Side-chain preferences of a nanobody against a DUF1788 protein

The target is a bacterial DUF1788 domain-containing protein, or possibly one domain of it. The site spans helices, strands and loops, and mixes aromatic and aliphatic side chains with positively charged arginines.

Target sequence: MSDWKRRLTQDLEPVLMADDPRPQISAYHDMPYAIFRYLPEHEFAVRQEVALLRTRLEQAGKRVTVISLARCLQEAFAREGLSMKRIMQAEKRTGTDRMVATVHGILSHRQPLDDLVAEHMPAEADPRRDVVFITRAGALFPFYRTSSLLEQLKGKVHVPSVLFYPGELDGAAGLRFMGVLDAEHNYRPKIF

Starting nanobody (VHH) sequence: EVQLLESGGGEVQPGGSLRLSCAASGFTVSDYDMHWYRQAPGKQREWVSTINEFGFTFYAESVKGRFTISRDNAKNTLYLQMSSLRAEDTAVYYCARDSPDGVDEPVWGQGTLVTVKP

Computed backbone of the complex, before any changes:
Amino acid sequence: MSDWKRRLTQDLEPVLMADDPRPQISAYHDMPYAIFRYLPEHEFAVRQEVALLRTRLEQAGKRVTVISLARCLQEAFAREGLSMKRIMQAEKRTGTDRMVATVHGILSHRQPLDDLVAEHMPAEADPRRDVVFITRAGALFPFYRTSSLLEQLKGKVHVPSVLFYPGELDGAAGLRFMGVLDAEHNYRPKIF
Amino acid sequence: EVQLLESGGGEVQPGGSLRLSCAASGFTVSDYDMHWYRQAPGKQREWVSTINEFGFTFYAESVKGRFTISRDNAKNTLYLQMSSLRAEDTAVYYCARDSPDGVDEPVWGQGTLVTVKP
């Protein structure tokens, strides 16, 4: 059994199956989320196993909501009346750094990503029944840091949630997004 | 009909170079995350490289600095420029189109064989 598959099925799954997963994933009451990290090279295999995990959790009586960050990004662009063509045209004219800053500004201020994620959280949420999977974090590169998303979600998420993170582990609590960015070491949620 | 057709494989000496092509039909390559994967005999298929819809590129550590992914929107074609080839690069190389939201299965090509002979 591969390392990531063992961590998913033997470490994370039993936590999510518990009557109340929150104490096992975070020491912080208003941050009931965990990180499941995997190398980007395993993305498609991880997606398949996460779909199976969702099925097993639902068979055990949990309600699993999947929130795709790629879809949230597309939604933010749509609300701003932007298309990929217009974004790429702006890049040709002003350069990549300016385009990245513009998209970051949209996700931080005009169509805040944390608000979009919160809109997709389950209605009448029950932390003993509901589990949320936040997926496709790679779509945020390089526009928005996942650490910032988790911080902005503080107080907005009331059910056990898992962020599926494509990156490399660096030390005990550090993560290197997509294997490209310098490691961030201040992740407070449990990293599986 | 969405289709991916790889070409450009062949035999090459260690240290040599090849350029793989993946001709796409039924969709526009620049609208999707596009990937190269490879599968050596008796091994699992492994990720090689990605170019996302914004044009950012990512590489497996084993190929970083030696391989370059690119695309040509006028030809609707994905490329993998391989240099400094090694025996361990011998594999069938596949291109793949990712799903827009990560829910559906990727679309795979049929593959092209690269053989690095000693």
């Amino acid at each position: 059994m591969s390392d990531w598959k063992r961590r998913l099925t033997q470490d994370l799954e039993p936590v999510l199956m518990a009557d109340d997963p929150r104490p096992q994933i975070s020491a912080y009451h208003d941050m009931p989320y965990a990180i499941f990290r995997y190398l980007p090279e395993h993305e498609f295999a991880v997606r398949q196993e996460v779909a199976l995990l969702r099925t097993r959790l639902e068979q055990a009586g949990k309600r699993v909501t999947v929130i795709s960050l790629a879809r949230c990004l597309q939604e933010a662009f749509a609300r701003e009346g932007l298309s990929m063509k217009r974004i790429m045209q702006a890049e040709k004219r002003t350069g990549t750094d300016r385009m990245v800053a513009t998209v970051h500004g949209i996700l931080s201020h005009r169509q805040p990503l944390d608000d979009l994620v919160a809109e997709h959280m389950p209605a009448e949420a029950d932390p003993r029944r509901d589990v949320v999977f936040i997926t496709r974090a790679g779509a945020l590169f390089p526009f928005y840091r996942t650490s910032s998303l988790l911080e902005q979600l503080k107080g907005k998420v009331h059910v056990p949630s898992v962020l599926f993170y494509p990156g490399e582990l660096d030390g005990a609590a550090g993560l290197r997004f997509m294997g490209v960015l310098d490691a961030e070491h201040n992740y407070r949620p449990k990293i599986f | 009909e969405v289709q991916l057709l790889e070409s450009g494989g062949g035999e090459v000496q260690p240290g040599g170079s090849l350029r793989l092509s993946c001709a796409a039909s039924g969709f526009t390559v620049s609208d999707y995350d596009m990937h190269w994967y490879r599968q050596a005999p008796g091994k699992q298929r492994e990720w090689v490289s990605t170019i996302n819809e914004f044009g950012f590129t990512f590489y497996a550590e084993s190929v970083k600095g030696r391989f370059t992914i690119s695309r040509d929107n006028a030809k609707n074609t994905l490329y993998l420029q391989m240099s400094s080839l090694r025996a361990e690069d011998t594999a069938v190389y596949y291109c793949a189109r990712d799903s827009p939201d990560g829910v559906d299965e990727p679309v795979w090509g049929q593959g092209t064989l690269v053989t690095v002979k000693p």

All structures and binding effects described here come from computation, and none has been measured. Each trial makes one or more swaps in the template, the best binder so far. Residues are numbered sequentially along each chain, without an antibody numbering scheme.

Trial 1 makes the swap F58W in CDR2, where the binder's phenylalanine rests against target Phe141, Met178 and Val180. Predicted affinity is lower. Tryptophan keeps Phe141 and Met178 but loses Val180, suggesting that the larger ring fits this hydrophobic patch less well.

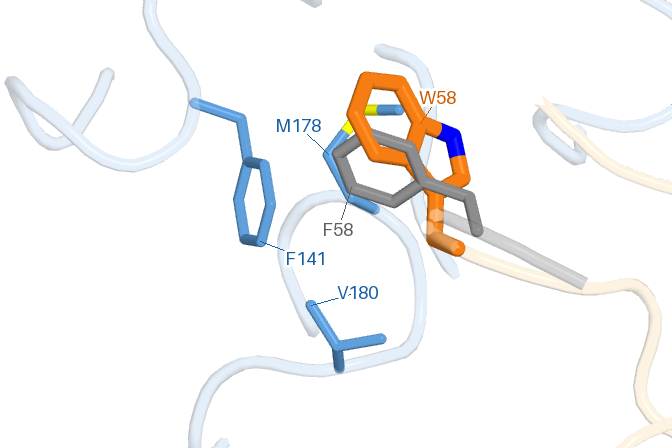
F58W beside target Phe141, Met178 and Val180, with the old side chain gray, the new one orange and target residues blue. In every panel, a dashed line is a polar contact in that particular model; a bond that most other predictions lack is treated as absent in the text.

Trial 2 tests F58K, replacing the same ring on the same patch. The swap is predicted to be severely damaging. No reliable bound arrangement emerges, plausibly because lysine removes the aromatic surface and brings a charge among nonpolar groups.

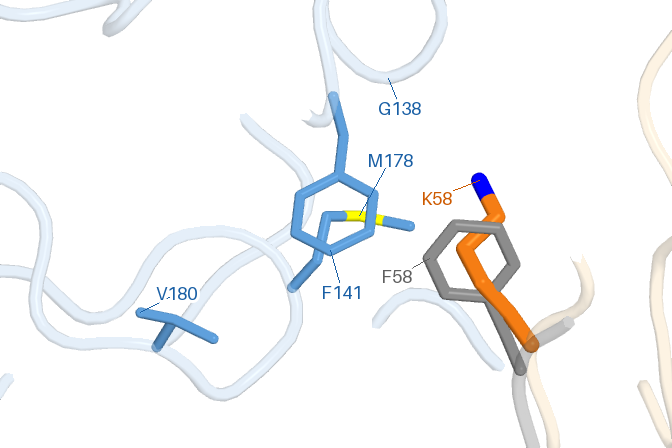
F58K with target Phe141, Met178 and Val180.

Trial 3 combines E53T/D101E. In CDR2, Glu53 touches target Met84, while in CDR3, Asp101 lies against target Arg71 and forms a salt bridge with it. The pair is predicted to be advantageous and enters the template. Thr53 still touches Met84, and Glu101 keeps the salt bridge, loses the packing and adds a backbone hydrogen bond to target Arg136. That arginine's salt bridge shifts from binder Asp33 to Asp98, and binder Phe54 gains target Ile87 and Met99. The loops may settle more closely, though neither swap can be credited alone.

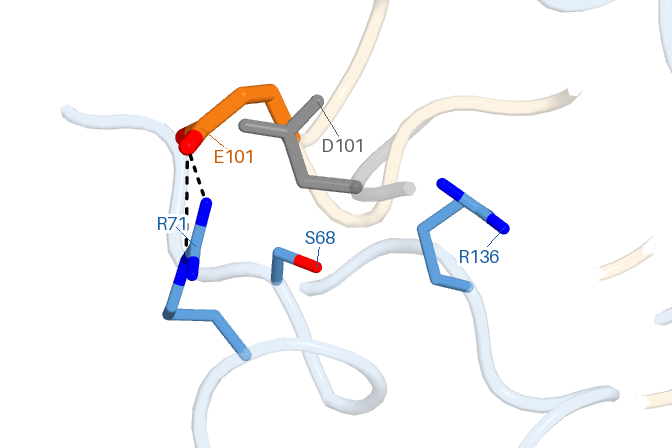
D101E with target Ser68, Arg71 and Arg136.

Trial 4 introduces D98S in CDR3, where the aspartate contacts target Phe44 and forms salt bridges with Arg47 and Arg136. By the model, this variant is far less likely to bind. It cannot be placed with confidence, probably because neutral serine cannot balance the arginines' charge.

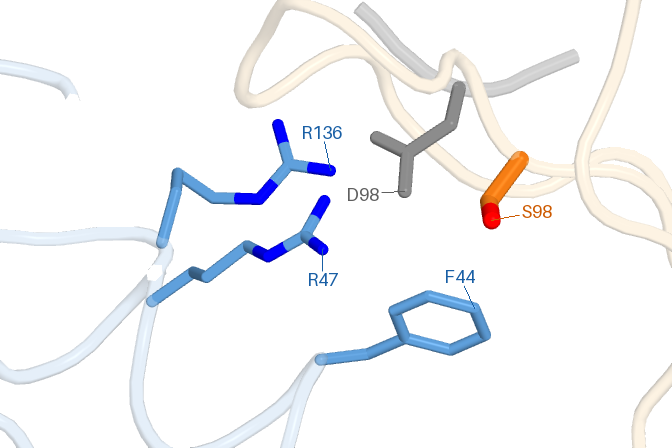
D98S with target Phe44, Arg47 and Arg136.

Trial 5 applies V103I to a CDR3 valine that sits against Val50 and Ala51 on a target helix. Predicted affinity is higher, and the swap is carried forward. Isoleucine holds those contacts and also reaches Val66 on a target strand, so its extra carbon probably fills spare hydrophobic space.

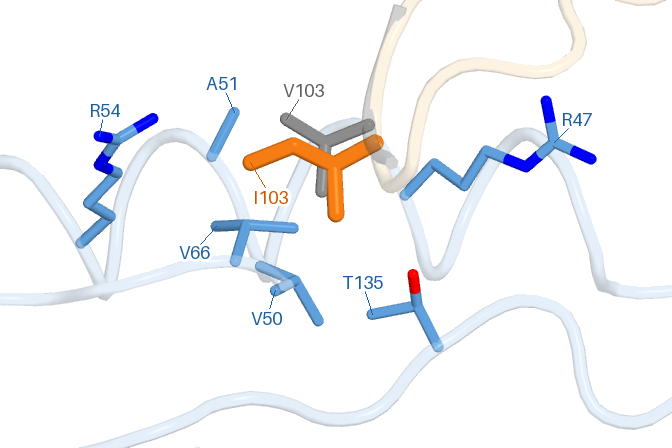
V103I with target Val50, Ala51 and Val66.

In trial 6, E101S replaces the glutamate that pairs with target Arg71 and makes a backbone hydrogen bond to Arg136. The swap is expected to reduce affinity. Serine makes a backbone bond to target Thr135 but no salt bridge. Binder Pro100 also loses target Gln74, and binder Gly102 and Asp104 lose their backbone bonds to target Thr135 and Arg47. The charge pair may help hold the whole loop in position.

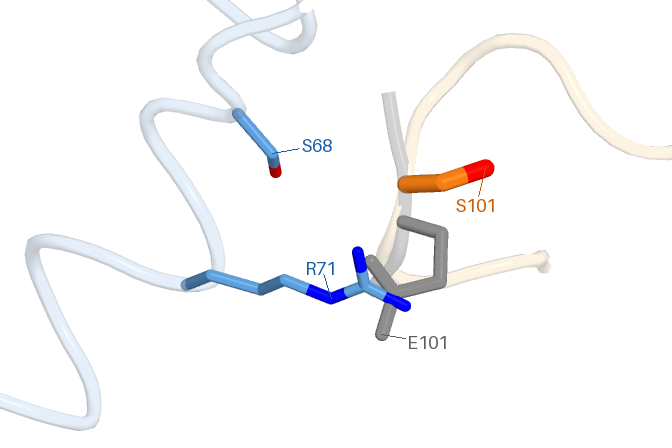
E101S with target Ser68 and Arg71.

Trial 7 tests F56M/P100E. Phe56 in CDR2 touches target Thr96, Pro142 and Phe143, while Pro100 in CDR3 meets target Arg71 and Gln74 and has a backbone bond to Ser68. The variant is predicted to bind much worse. Met56 loses Thr96, Glu100 loses Arg71, and the backbone bonds from binder Glu101 and Gly102 to the target disappear. Losing a flat aromatic ring or loosening CDR3 could each be responsible.

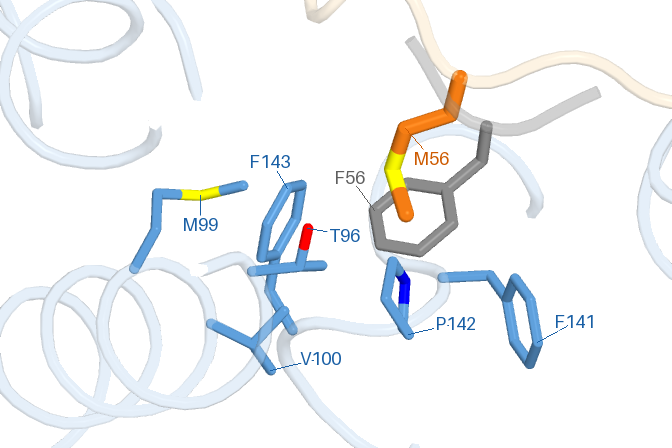
F56M with target Thr96, Pro142 and Phe143.

Trial 8 makes D98W at the aspartate beside target Phe44, Arg47 and Arg136. Predicted affinity is far lower, and no dependable complex results. Since both small serine and bulky tryptophan fare badly here, the missing negative charge is the likeliest common cause.

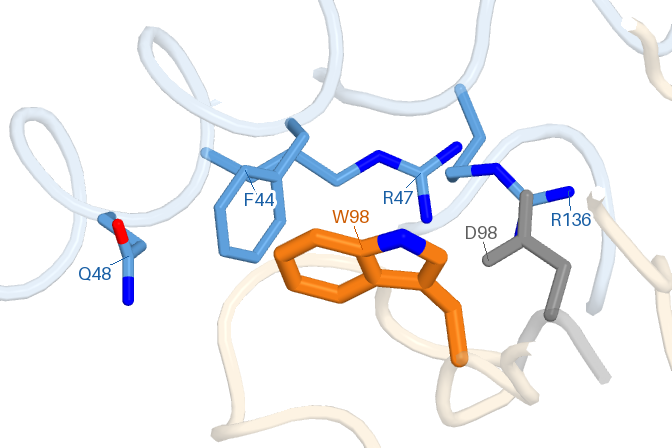
D98W with target Phe44, Arg47 and Arg136.

Trial 9 pairs S99N/G102A in CDR3, where serine and glycine make backbone hydrogen bonds to target Arg136 and Thr135, respectively. Together the swaps are predicted to be strongly damaging. Asn99 keeps its bond, but Ala102 trades Thr135 for contact with target Val66. Despite some gains elsewhere, binder Pro100, Ile103 and Asp104 lose target Arg71, Val50 and Arg47, respectively. A side chain at 102 may displace the loop, although the asparagine could also contribute.

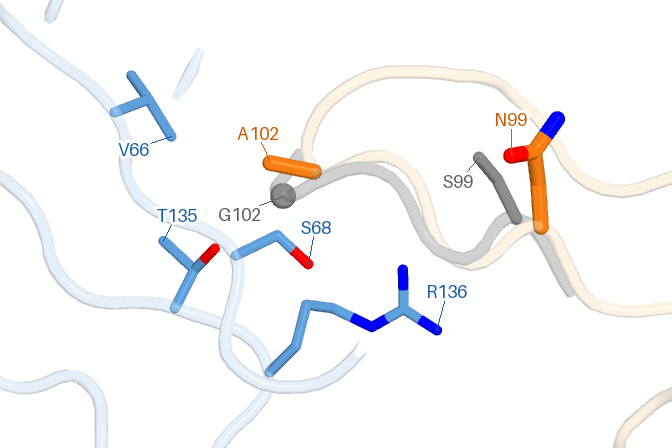
S99N/G102A with target Val66, Thr135 and Arg136.

Trial 10, P100V/E101F, changes the proline lying against target Arg71 and Gln74 along with the glutamate paired to Arg71. The model makes binding much less likely and gives no trustworthy placement. Phenylalanine cannot form the salt bridge, a loss shared with E101S, and its bulk or the removal of proline may add to the cost.

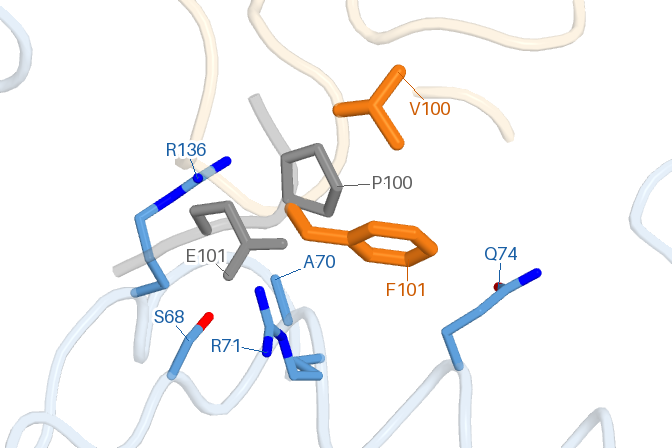
P100V/E101F with target Arg71, Gln74 and Arg136.

Trial 11 introduces P100L/I103V, altering that proline and the isoleucine on target Val50, Ala51 and Val66. The combination is predicted to be tolerated, with about the same affinity, and the template stays. Leu100 keeps the bond to target Ser68 and touches Ala70 and Arg71, while binder Val103 contacts target Arg47 and Ala51. Because valine was the poorer residue in trial 5, leucine may be compensating for it.

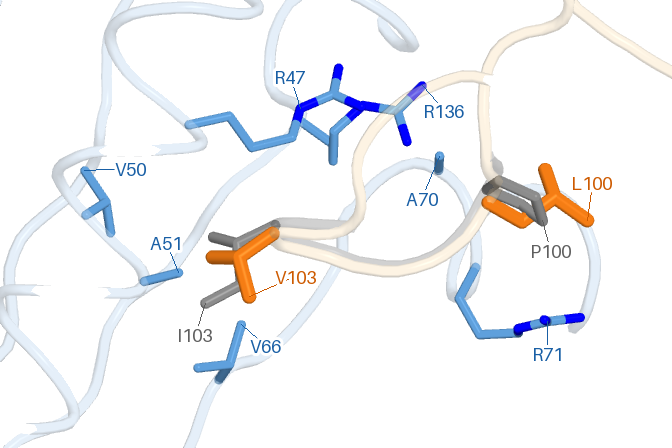
P100L/I103V with target Arg47, Ala51, Val66, Ala70 and Arg71.

Trial 12 makes F54L/P106Q. Phe54 in CDR2 nestles among target Leu73, Phe77, Met84, Ile87, Met99 and Phe143, and Pro106 in CDR3 lies on target Phe44. These swaps are expected to reduce affinity sharply. Leu54 no longer reaches Leu73 or Met99. Gln106 retains Phe44, but CDR3 contacts rearrange and the backbone bonds to target Thr135 and Arg47 are lost. An underfilled pocket and a more flexible loop are both plausible causes.

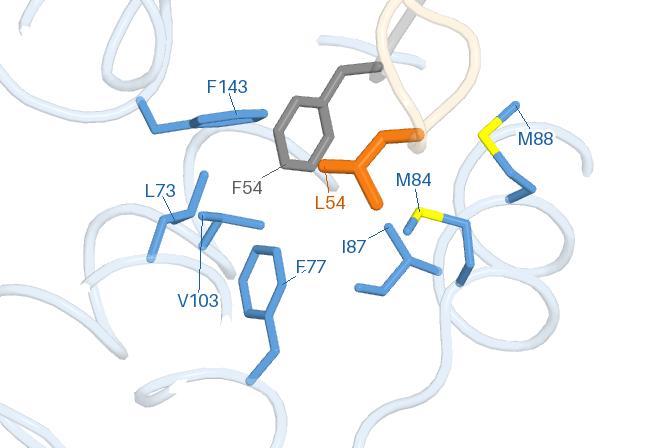
F54L with target Leu73, Phe77, Met84, Ile87 and Phe143.

Trial 13 combines F58H/I103L. In this template, Phe58 touches target Phe141, and Ile103 touches target Val50, Ala51 and Val66. Predicted affinity is essentially unchanged, so neither swap is kept. Both new residues preserve those contacts and Leu103 adds target Arg47, while binder Phe54 loses target Leu73. A compact ring and an isomeric aliphatic chain seem to be adequate substitutes, though opposing effects could be cancelling.

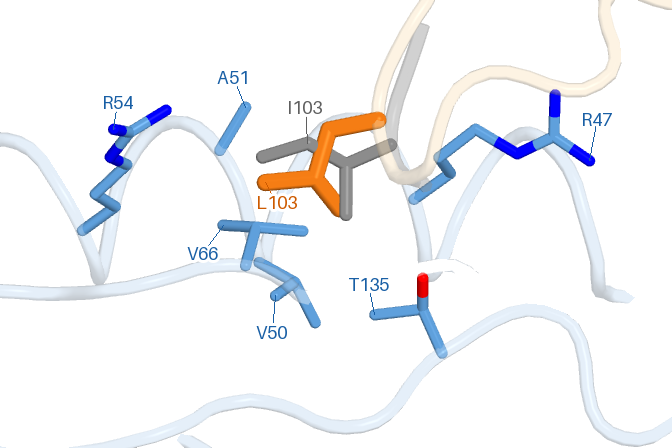
I103L with target Arg47, Val50, Ala51 and Val66.

Trial 14 tests V29F/P100L. Val29 in CDR1 has no lasting contact with the target, whereas Pro100 engages target Ser68, Arg71 and Gln74. This design is predicted to bind better and becomes the template. Phe29 likewise makes no consistent contact, Leu100 keeps Ser68 and Arg71 but not Gln74, and binder Glu101 loses its bond to target Arg136. The contacts do not explain the gain. A benefit from leucine would agree with trial 11, but neither swap is tested alone.

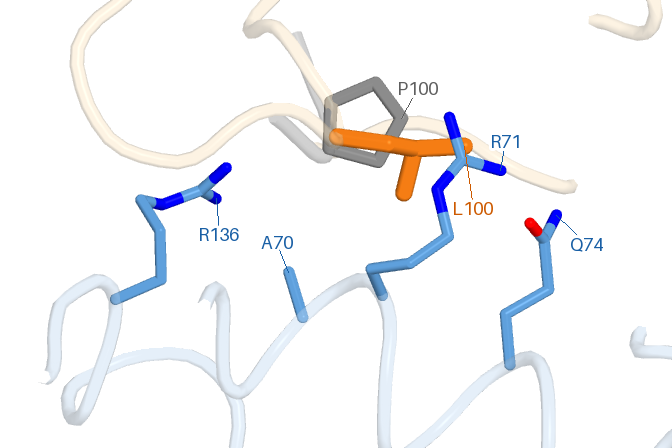
P100L with target Ala70, Arg71 and Gln74.

In trial 15, D31E/G102Y changes a CDR1 aspartate that only grazes target Gln74 and Met84, and the glycine bonded to target Thr135. Predicted affinity is much lower. Glu31 brushes Gln74, while Tyr102 spreads over target Arg47, Val50, Val66, Thr135 and Arg136. However, the backbone bond to Thr135 is gone, and binder Ile103 and Asp104 lose Val50 and Arg47. The same losses accompany alanine in trial 9, suggesting that added packing cannot replace glycine's close fit, although both trials include a second swap.

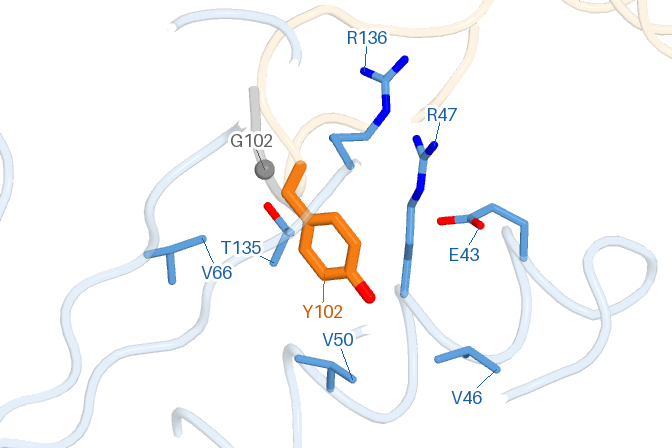
G102Y with target Arg47, Val50, Val66, Thr135 and Arg136.

Trial 16 applies D31Y/T53G to that peripheral aspartate and to the CDR2 threonine resting on target Met84. The pair is predicted to be tolerated without a clear gain, and it is not retained. Tyr31 now lies against Met84, Gly53 only skims target Met84 and Met88, and binder Phe56 gains target Met99. Packing gained at one position may offset packing lost at the other.

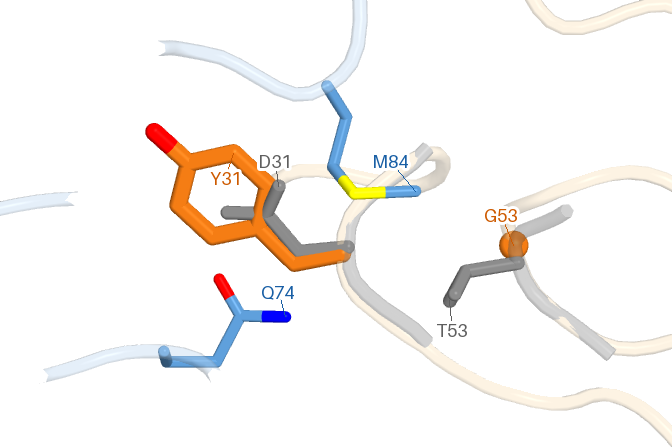
D31Y/T53G with target Gln74 and Met84.

The best design overall is the template from trial 14, carrying V29F/E53T/P100L/D101E/V103I. It is predicted to bind far better than the starting nanobody, and its interface is modelled with confidence.

Final sequence: EVQLLESGGGEVQPGGSLRLSCAASGFTFSDYDMHWYRQAPGKQREWVSTINTFGFTFYAESVKGRFTISRDNAKNTLYLQMSSLRAEDTAVYYCARDSLEGIDEPVWGQGTLVTVKP

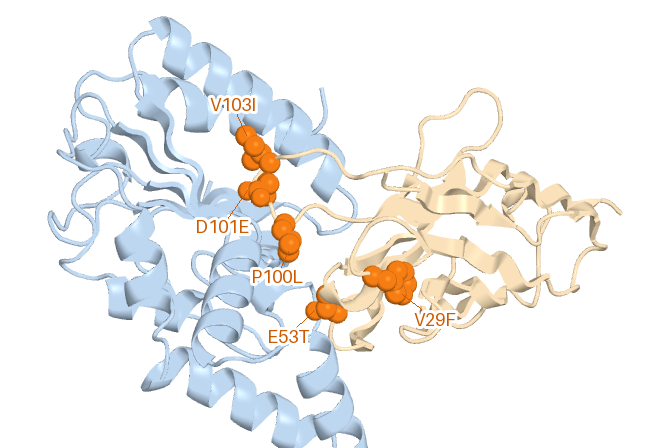
The final complex, with the target pale blue, the binder pale orange and side chains that differ from the start as orange spheres.

Against this target, the predictions favor an aromatic CDR2. Binder Phe54 fills the pocket around target Phe77 and Met84, while binder Phe56 and Phe58 cover the surface around target Phe141. Binder His35, Tyr37, Pro106 and Trp108 surround target Phe44, although this cluster is largely untested. The target's arginines favor acidic partners: Asp98 for Arg47 and Arg136, and Glu101 for Arg71, with binder Asp33 also pairing with Arg136 in the final model. The rest of CDR3 does best with glycine at 102 and isoleucine over valine at 103, and it accommodates leucine at 100. Binder positions 31 and 53 appear more permissive.

The predictions disfavor removing the acid at binder position 98 or 101 and placing lysine or tryptophan at 58. On the less certain evidence of paired swaps, they also disfavor replacing the rings at 54 and 56 with nonaromatic chains, or adding a side chain at 102, where the backbone hydrogen bond appears to matter more than extra packing.